# Reshaping a nanobody against a SnoaL-like protein

A phenylalanine on one helix of the target, a SnoaL-like domain-containing protein from Actinomycetes, marks the site studied here. Glycines lie beside it and one turn along, and the starting nanobody meets its ring with CDR3.

Target sequence: MTGVATDRAAMTGLWDAWTEMWNGATGLAGKIVTEDFRIAFGTRIPAADAIRGPRDLAAFVDGFRAGYEALVYRTDIGPAVDGGLVACRWVADFTKAGVERRTGGIDMLRVEDGAGGPRIAEVWSLTGTRSL

Starting nanobody: QVQLVESGGGLVQAGGSLRLSCAASGFTDNNYLVWWYRQAPGKEREWVAAIFWPSGRSWYADSVKGRFTISRDNAKNTVYLQMNSLKPEDTAVYYCNVNEFVELLIVRDYWGQGTQVTVSA

Predicted complex (target, then binder):
């Protein structure tokens, strides 16, 4: 089924689309995550824990982005790919109340194969508190 | 601490309207994203509308688009859900939820206790 380059290219492609989705292309959610998709952040947030599938995710991301001016995510280190696991260090630049900020985090994606190709089934997303 | 009190639920005939209120206390200069969720008996809780408190930008689930309107009143620290053209399938307990953000970190969320909406055929 897989050559190493093909699997890595597919996983890197999912990481890139995940990044673009968080940058505002939330319509991508329906193409890149599973119907039973779940995400957990670094603290227990019941509303976030209730996210199921691409529509909930897209709505959450749209709402999240509305809190910031000029929010841009970029890959910093990675992605590191091992089978269906993708982990990547990201940074984000944003403006809040006229002040430019930068912070970073790490996302880990668990990818499942399906009839329509590989899709992200779970994400653990940890945002750091260190200002960069 | 943020506290949330919902009100405005009740019994209404299909095609009717109700306005729900979520009165908030304890808001600070942080960003807040306010959601209305609903839960029908035996079903999972689902979102129906959201509003970003600072700007008033809002979003809707497809099942309520064009019928429900979320809005805010900054002076009263209150979010409203105007529900028009109500259908029996809108019957549920409606909950107000608030996500509190500091920078890119979601630091807390808060829930009200809910208000029952019942739509008779």
């Amino acid at each position: 089924m897989t050559g190493v380059a093909t699997d890595r290219a597919a996983m890197t492609g999912l990481w890139d689309a995940w990044t673009e989705m968080w940058n505002g292309a939330t319509g991508l959610a329906g193409k890149i995550v599973t119907e039973d998709f779940r995400i957990a952040f670094g603290t227990r947030i019941p509303a976030a824990d209730a996210i199921r599938g691409p529509r909930d995710l897209a709505a959450f991301v749209d709402g999240f982005r509305a809190g910031y001016e000029a929010l841009v995510y970029r890959t910093d280190i990675g992605p590191a790919v091992d089978g269906g696991l993708v982990a990547c260090r990201w940074v984000a630049d944003f403006t809040k109340a006229g002040v430019e900020r930068r912070t970073g985090g790490i996302d880990m994606l668990r990818v499942e194969d399906g009839a329509g190709g590989p899709r992200i089934a779970e994400v653990w997303s940890l945002t750091g508190t260190r200002s960069l | 601490q943020v506290q949330l009190v919902e009100s405005g639920g009740g019994l209404v005939q299909a095609g009717g309207s109700l306005r729900l209120s979520c009165a908030a206390s304890g808001f600070t200069d942080n960003n807040y994203l306010v959601w209305w969720y609903r839960q029908a008996p035996g079903k999972e809780r689902e979102w129906v509308a959201a509003i970003f408190w600072p700007s008033g930008r809002s979003w809707y689930a497809d099942s309520v688009k064009g019928r429900f309107t979320i809005s805010r009143d900054n002076a009263k620290n209150t979010v409203y859900l105007q529900m028009n053209s109500l259908k029996p399938e809108d019957t549920a307990v409606y909950y107000c939820n608030v996500n509190e953000f500091v920078e890119l970190l979601i630091v807390r969320d808060y829930w009200g206790q809910g208000t029952q909406v019942t739509v008779s055929a």

All structures and effects on binding described here come from computational prediction, not from laboratory measurement. Residues are numbered sequentially along each chain, without an antibody scheme. Each trial alters the best nanobody so far, called the working design.

## Trial 1: Pro54Ala

Pro54, in the binder's CDR2, has no lasting contact with the target. With alanine in its place, predicted affinity improves, and the change is kept.

Ala54 rests against target Ala66, and the nanobody shifts: its Asp29 gains a salt bridge to target Lys96, while its Trp35 leaves target Phe60. Removing proline's backbone constraint may let the loop settle against the helix.

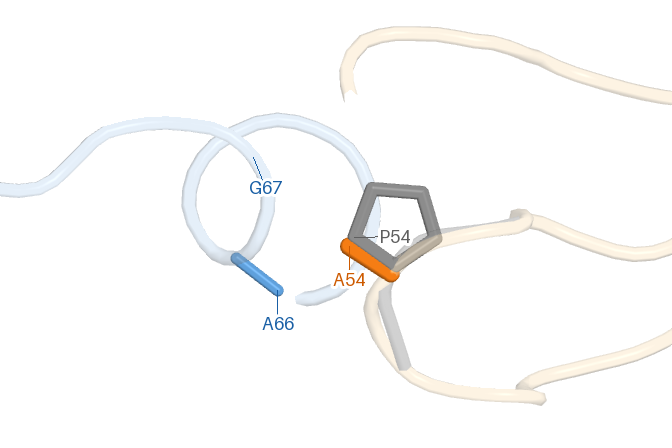
Pro54Ala near target Ala66 and Gly67, with the old binder laid onto the new pose, the old side chain gray, the new one orange and target residues blue. Throughout, dashed lines are the polar contacts of just the one model drawn; the text counts only contacts that most of the models share.

## Trial 2: Leu33Trp/Phe101Gly

Leu33 in CDR1 grazes target Ala47, while Phe101 in CDR3 lies against target Phe64 and makes a backbone hydrogen bond to Lys96. Of the two designs, the working design is by far the better predicted binder.

The variant cannot be placed reliably. Added bulk at 33 or a missing ring at 101 could each be responsible.

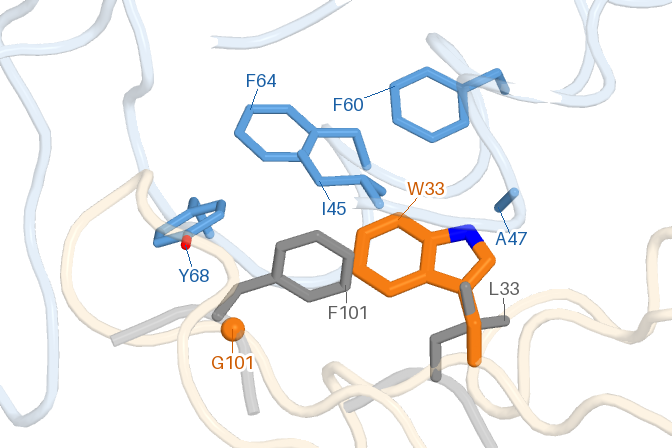
Leu33Trp/Phe101Gly with target Ala47, Phe60 and Phe64.

## Trial 3: Phe52Trp/Ser55Ala/Leu105Met

In CDR2, Phe52 covers target Phe60, Gly63 and Phe64, and Ser55 brushes Gly63 and Ala66. Leu105 in CDR3 sits among target Phe41, Ile45, Phe60 and Phe64. After these changes, the binder is predicted to hold on more tightly, and all three are carried forward.

Each new residue keeps its predecessor's partners, and Met105 also reaches target Trp22. A broader ring and a longer, flexible chain may fill this hydrophobic surface better, though their effects cannot be separated.

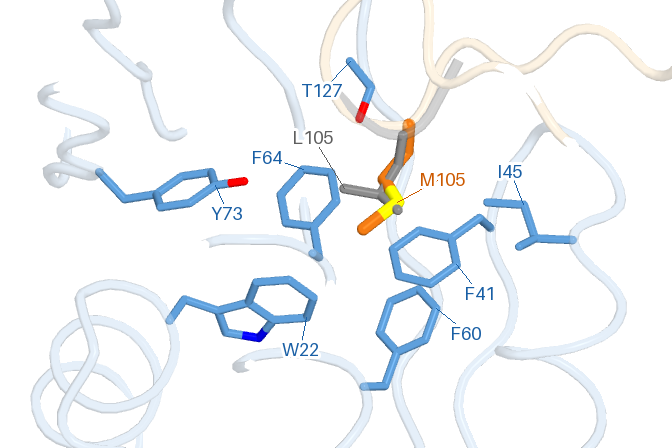
Leu105Met among target Trp22, Phe41, Ile45, Phe60 and Phe64.

## Trial 4: Trp52Tyr/Ala54Pro/Glu103Arg

Binder Trp52 lies on target Phe60, Gly63 and Phe64, and binder Ala54 now only skims the helix. Glu103 in CDR3 touches target Phe94, pairs with Arg101 and hydrogen-bonds to Thr103. Predicted affinity falls sharply, and the working design stands.

No dependable pose emerges, so the loss cannot be divided among the smaller ring, the restored proline and the reversed charge.

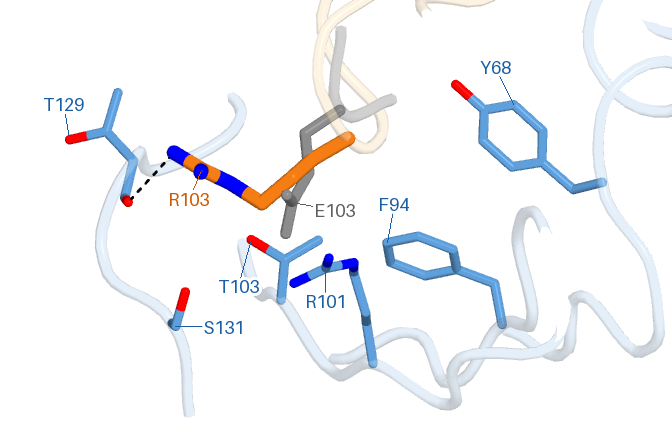
Glu103Arg with target Phe94, Arg101 and Thr103.

## Trial 5: Phe101Leu/Leu104Asn/Val107Ser

In CDR3, Phe101 touches target Ile45, Phe60 and Phe64, and Val107 meets target Thr43 and Ile45. Between them, Leu104 occupies a target pocket that includes Phe64, Tyr68, Trp90 and Phe94. The better predicted binder is the working design.

Leu101 loses target Phe60, and Ser107 makes only glancing contact. Asn104 hydrogen-bonds to target Thr103 but retains only Phe94 of the aromatic lining. The polar bond probably cannot repay the lost hydrophobic packing.

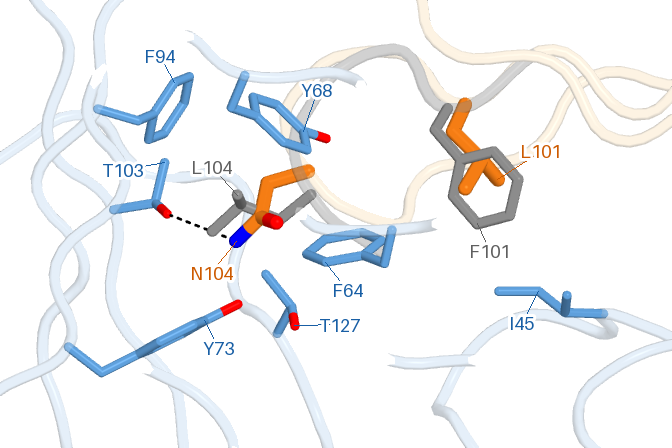
Phe101Leu/Leu104Asn with target Ile45, Phe64, Phe94 and Thr103.

## Trial 6: Trp52Leu/Leu104Ile/Ile106Thr

The binder's Trp52 covers the helix, its Leu104 fills the aromatic pocket, and its Ile106 rests on target Thr127 and Thr129. After the changes, it is expected to hold on far more loosely, and they are dropped.

The pose is too uncertain to supply contacts. Losing the ring at 52, branching nearer the backbone at 104 and adding polarity at 106 are all plausible costs.

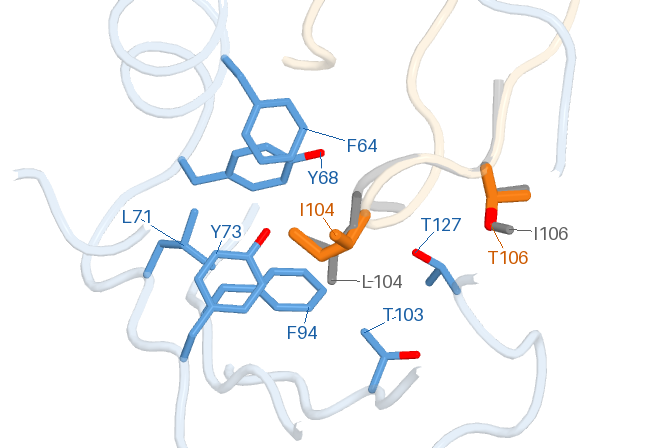
Leu104Ile/Ile106Thr with target Phe64, Tyr68, Phe94 and Thr127.

## Trial 7: Glu103Arg/Ile106Val

Binder Glu103 forms a salt bridge with target Arg101, and binder Ile106 lies against target Thr127 and Thr129. Predicted affinity rises, and the variant becomes the working design.

Despite the like charge, Arg103 lies against target Arg101, and it hydrogen-bonds to Ser131 and the Arg102 backbone. The pose shifts, bringing Val106 to target Arg44, Met105 to target Thr127 and Thr129, and Leu33 to target Phe60. The benefit may come from this wider reseating.

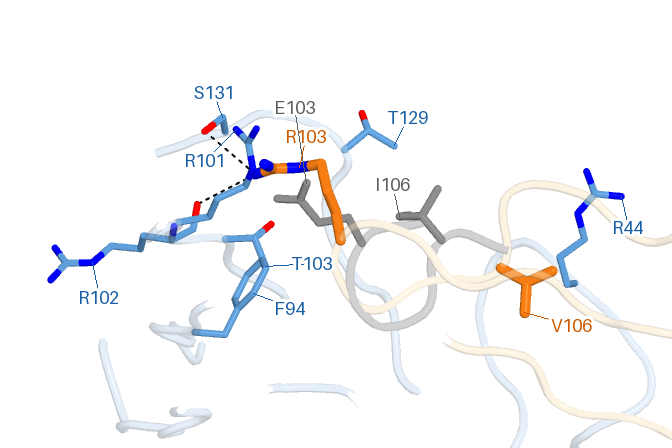
Glu103Arg/Ile106Val with target Arg44, Arg101, Arg102 and Ser131.

## Trial 8: Asn30Glu/Trp52Lys/Leu104Phe

Asn30 in CDR1 scarcely reaches target Lys96. Binder Trp52 now also hydrogen-bonds to the backbone of target Phe60, and binder Leu104 remains in its pocket. Of the two, the working design is predicted to bind far better.

The variant finds no reliable placement. A charge against the helix's phenylalanines, or crowding in the pocket, might explain this.

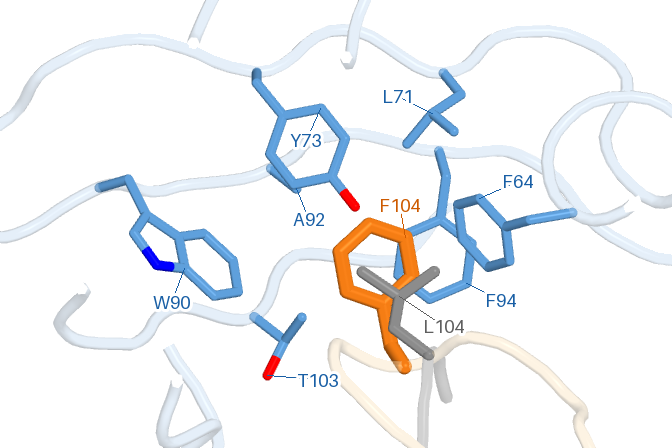
Leu104Phe with target Phe64, Leu71, Tyr73, Trp90 and Phe94.

## Trial 9: Asn30Gly/Arg103Glu

Binder Asn30 grazes target Lys96, while binder Arg103 engages target Arg101, Arg102 and Ser131. After the changes, the modelled hold is looser, and neither is kept.

Gly30 has no lasting partner. Glu103 recovers the salt bridge to target Arg101, but the binder's Trp47 and Trp59 lose contact with target Ala50. Charge pairing apparently does not guarantee a better fit, although the glycine may share the blame.

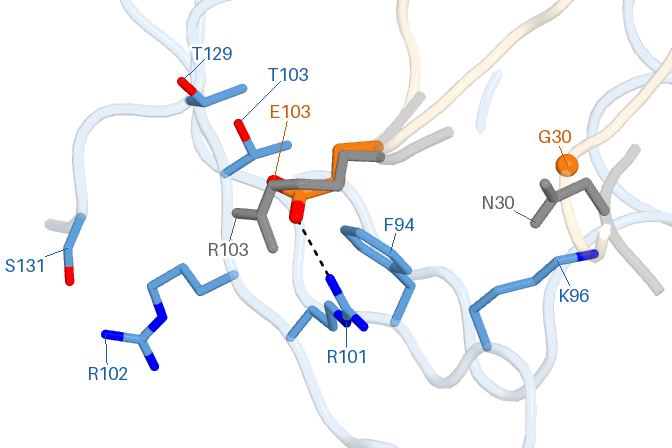
Asn30Gly/Arg103Glu with target Lys96, Arg101 and Ser131.

## Trial 10: Leu104Ala/Met105Phe

Binder Leu104 contacts target Phe64, Tyr68, Leu71, Phe94 and Thr103, and its neighbor Met105 touches target Thr127 and Thr129. Computed affinity drops steeply, leaving the working design in place.

No trustworthy pose results. Alanine probably leaves the pocket underfilled, and a rigid ring at 105 may add strain.

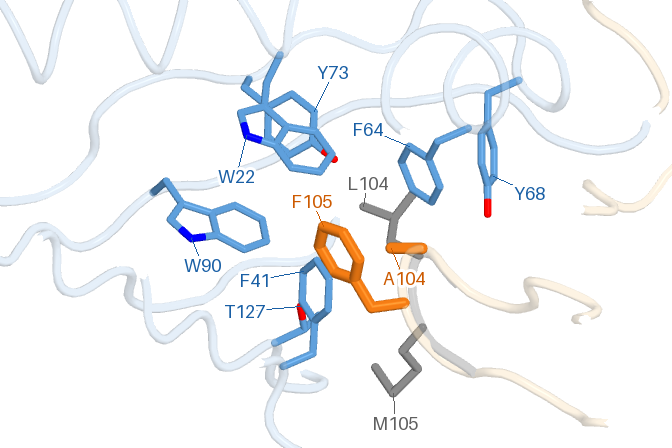
Leu104Ala/Met105Phe with target Trp22, Phe64, Tyr68 and Thr127.

## Trial 11: Trp52Phe/Trp59Leu/Val106Ile

In CDR2, Trp52 and Trp59 both lie against target Phe60, and they hydrogen-bond to the target backbone at Phe60 and Ala50, respectively. Binder Val106 touches target Arg44. The working design is much the better predicted binder.

Phe52 keeps the packing without the hydrogen bond, Leu59 only skims the helix, and Ile106 meets target Ile45. Phenylalanine lacks tryptophan's ring NH, which may account for part of the loss.

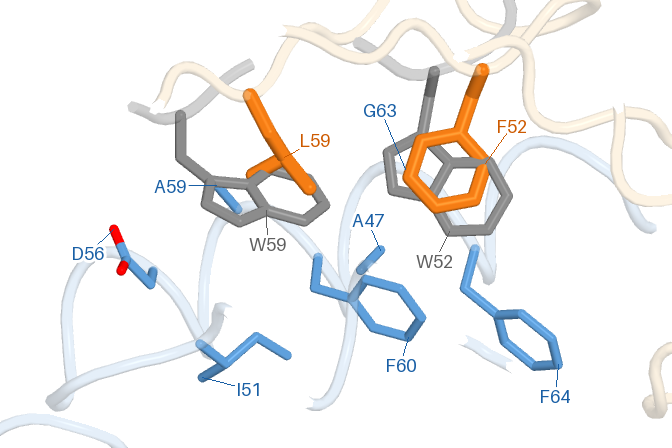
Trp52Phe/Trp59Leu with target Asp56, Phe60, Gly63 and Phe64.

## Trial 12: Arg57Met/Trp59Val/Asp109Glu

In CDR2, Arg57 forms a salt bridge with target Asp62, and Trp59 contacts target Ala50, Asp56 and Phe60. Asp109 in CDR3 brushes target Arg44. After the changes, the binder is predicted to hold on about as tightly, and the working design is retained.

Met57 still lies on target Asp62 and Gly63, Val59 loses contact, and Glu109 pairs with target Arg44. Either the old interactions are dispensable or new ones offset them.

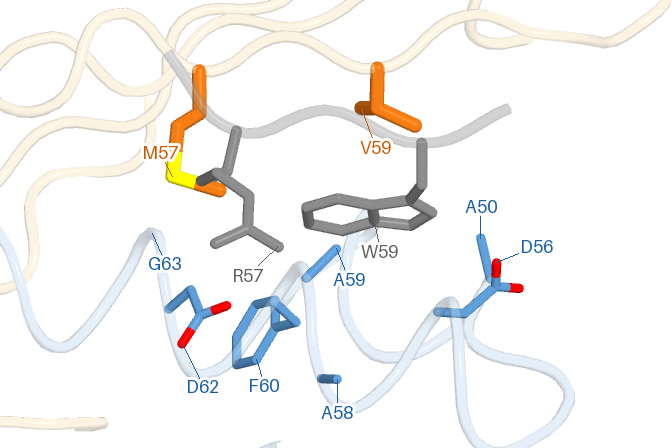
Arg57Met/Trp59Val with target Ala50, Asp56, Phe60 and Asp62.

## Trial 13: Trp52Phe/Arg103Glu/Met105Leu

The binder's Trp52 bonds to the helix backbone, its Arg103 to target Arg102 and Ser131, and its Met105 rests on target Thr127 and Thr129. Predicted affinity worsens greatly, and the changes are discarded.

Phe52 again lacks the hydrogen bond, Glu103 pairs with target Arg101, and Leu105 sits among the hydrophobic residues around target Phe41. These reasonable-looking contacts do not explain so large a loss.

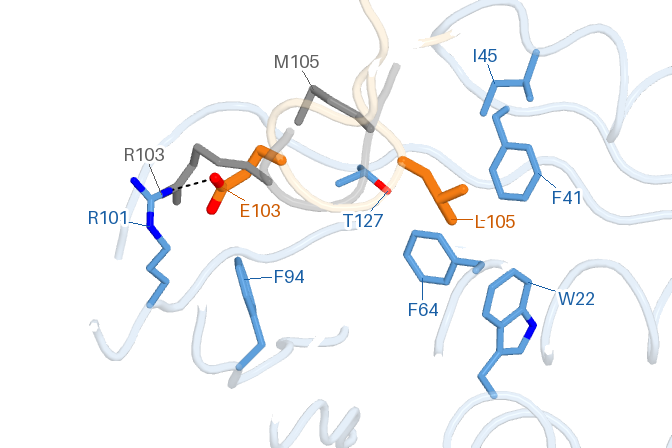
Arg103Glu/Met105Leu with target Trp22, Phe41, Phe94 and Arg101.

## Trial 14: Asn31His/Arg57Pro/Arg108Ser

Asn31 in CDR1 touches target Gly67 and hydrogen-bonds to the Phe64 backbone. Binder Arg57 pairs with target Asp62, and Arg108 in CDR3 grazes target Arg44. The better predicted binder is the variant, which becomes the working design.

His31 hydrogen-bonds to the target backbone at Gly63, Phe64 and Gly67. Pro57 gives up the salt bridge but adds target Ala59, while Ser108 brushes target Ile45. A closer fit along the helix, whose glycines leave its backbone accessible, is the likely reason, though no change is isolated.

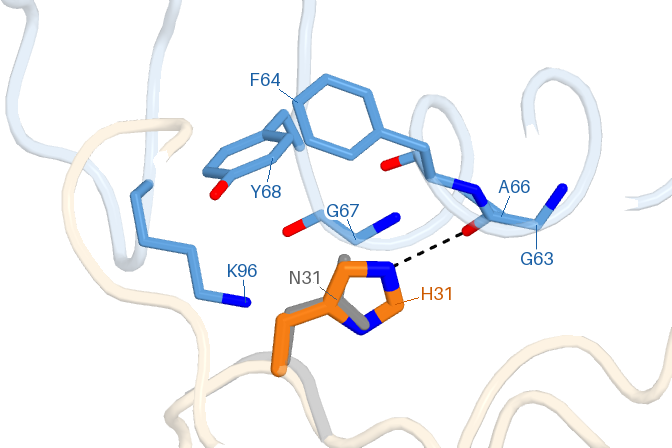
Asn31His with target Gly63, Phe64 and Gly67.

## Trial 15: Ser58Arg

Ser58 in CDR2 lightly touches target Ala59. After the change, the binder is expected to hold on more loosely, so serine stays.

Arg58 finds no lasting partner, and the contacts offer no clear explanation.

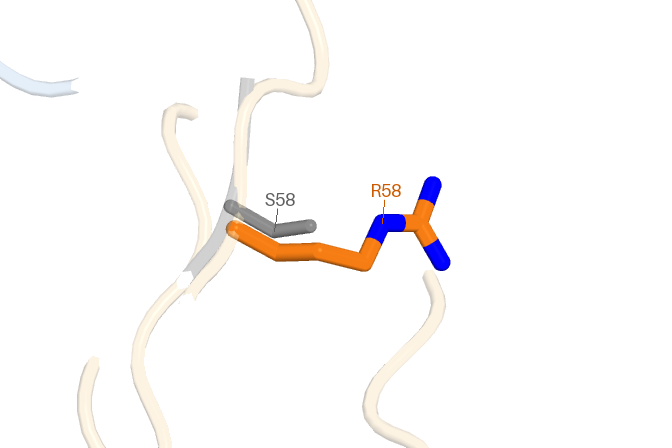
Ser58Arg, with no target residue close enough to be drawn.

## Trial 16: Pro57Gly/Arg103Glu/Leu104Tyr

The binder's Pro57 sits on the helix, its Arg103 against target Arg101, and its Leu104 in the aromatic pocket. Predicted affinity declines, and the working design stands.

Gly57 loses contact and Glu103 keeps very little. Tyr104 hydrogen-bonds to target Tyr73 but gives up Tyr68 and Leu71. Looser packing on the helix and an altered fit in the pocket may both contribute.

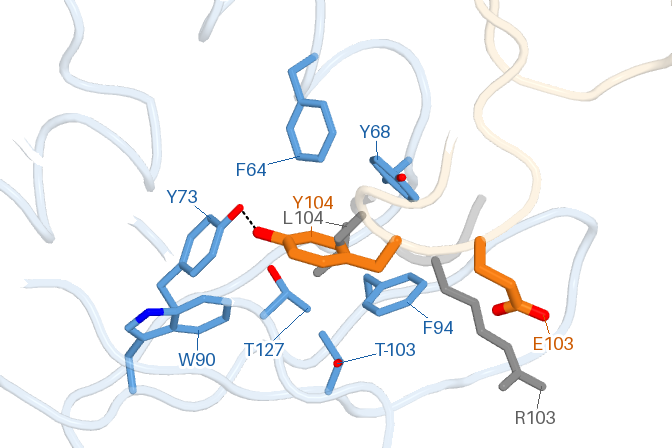
Arg103Glu/Leu104Tyr with target Phe64, Tyr68, Tyr73 and Trp90.

## The final design

The best design overall comes from trial 14 and carries Asn31His/Phe52Trp/Pro54Ala/Ser55Ala/Arg57Pro/Glu103Arg/Leu105Met/Ile106Val/Arg108Ser. It is predicted to bind far better than the starting nanobody, and its interface is modelled with confidence.

Final sequence: QVQLVESGGGLVQAGGSLRLSCAASGFTDNHYLVWWYRQAPGKEREWVAAIWWAAGPSWYADSVKGRFTISRDNAKNTVYLQMNSLKPEDTAVYYCNVNEFVRLMVVSDYWGQGTQVTVSA

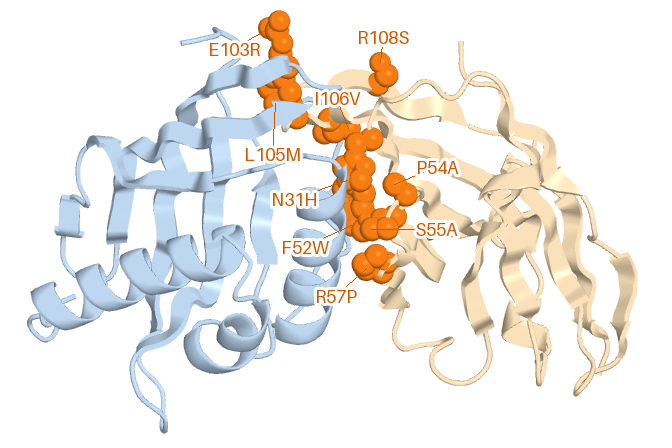
The final complex, with the target pale blue, the binder pale orange and side chains that differ from the start as orange spheres.

## What the target wants from a binder

The predictions favor close coverage of the target helix around Phe60 and Phe64. On the binder, this means tryptophan at 52 and histidine at 31, rings that both pack and hydrogen-bond to backbone, supported by Phe101 and the compact Pro57. Alanine over proline at 54 is the only gain shown in isolation, so the other preferences are inferred from combined changes.

In CDR3, the predictions favor leucine at 104 for the pocket formed by target Phe64, Tyr68, Leu71 and Phe94. Beside it they favor arginine at 103, despite the target's nearby positive charge, with flexible methionine at 105 and small, hydrophobic valine at 106.

They argue against replacing binder Trp52, placing arginine at 58, or making 104 smaller, polar, beta-branched or aromatic. Salt bridges are a poor guide here, since those to target Asp62 and Arg101 both disappear in steps that improve predicted binding.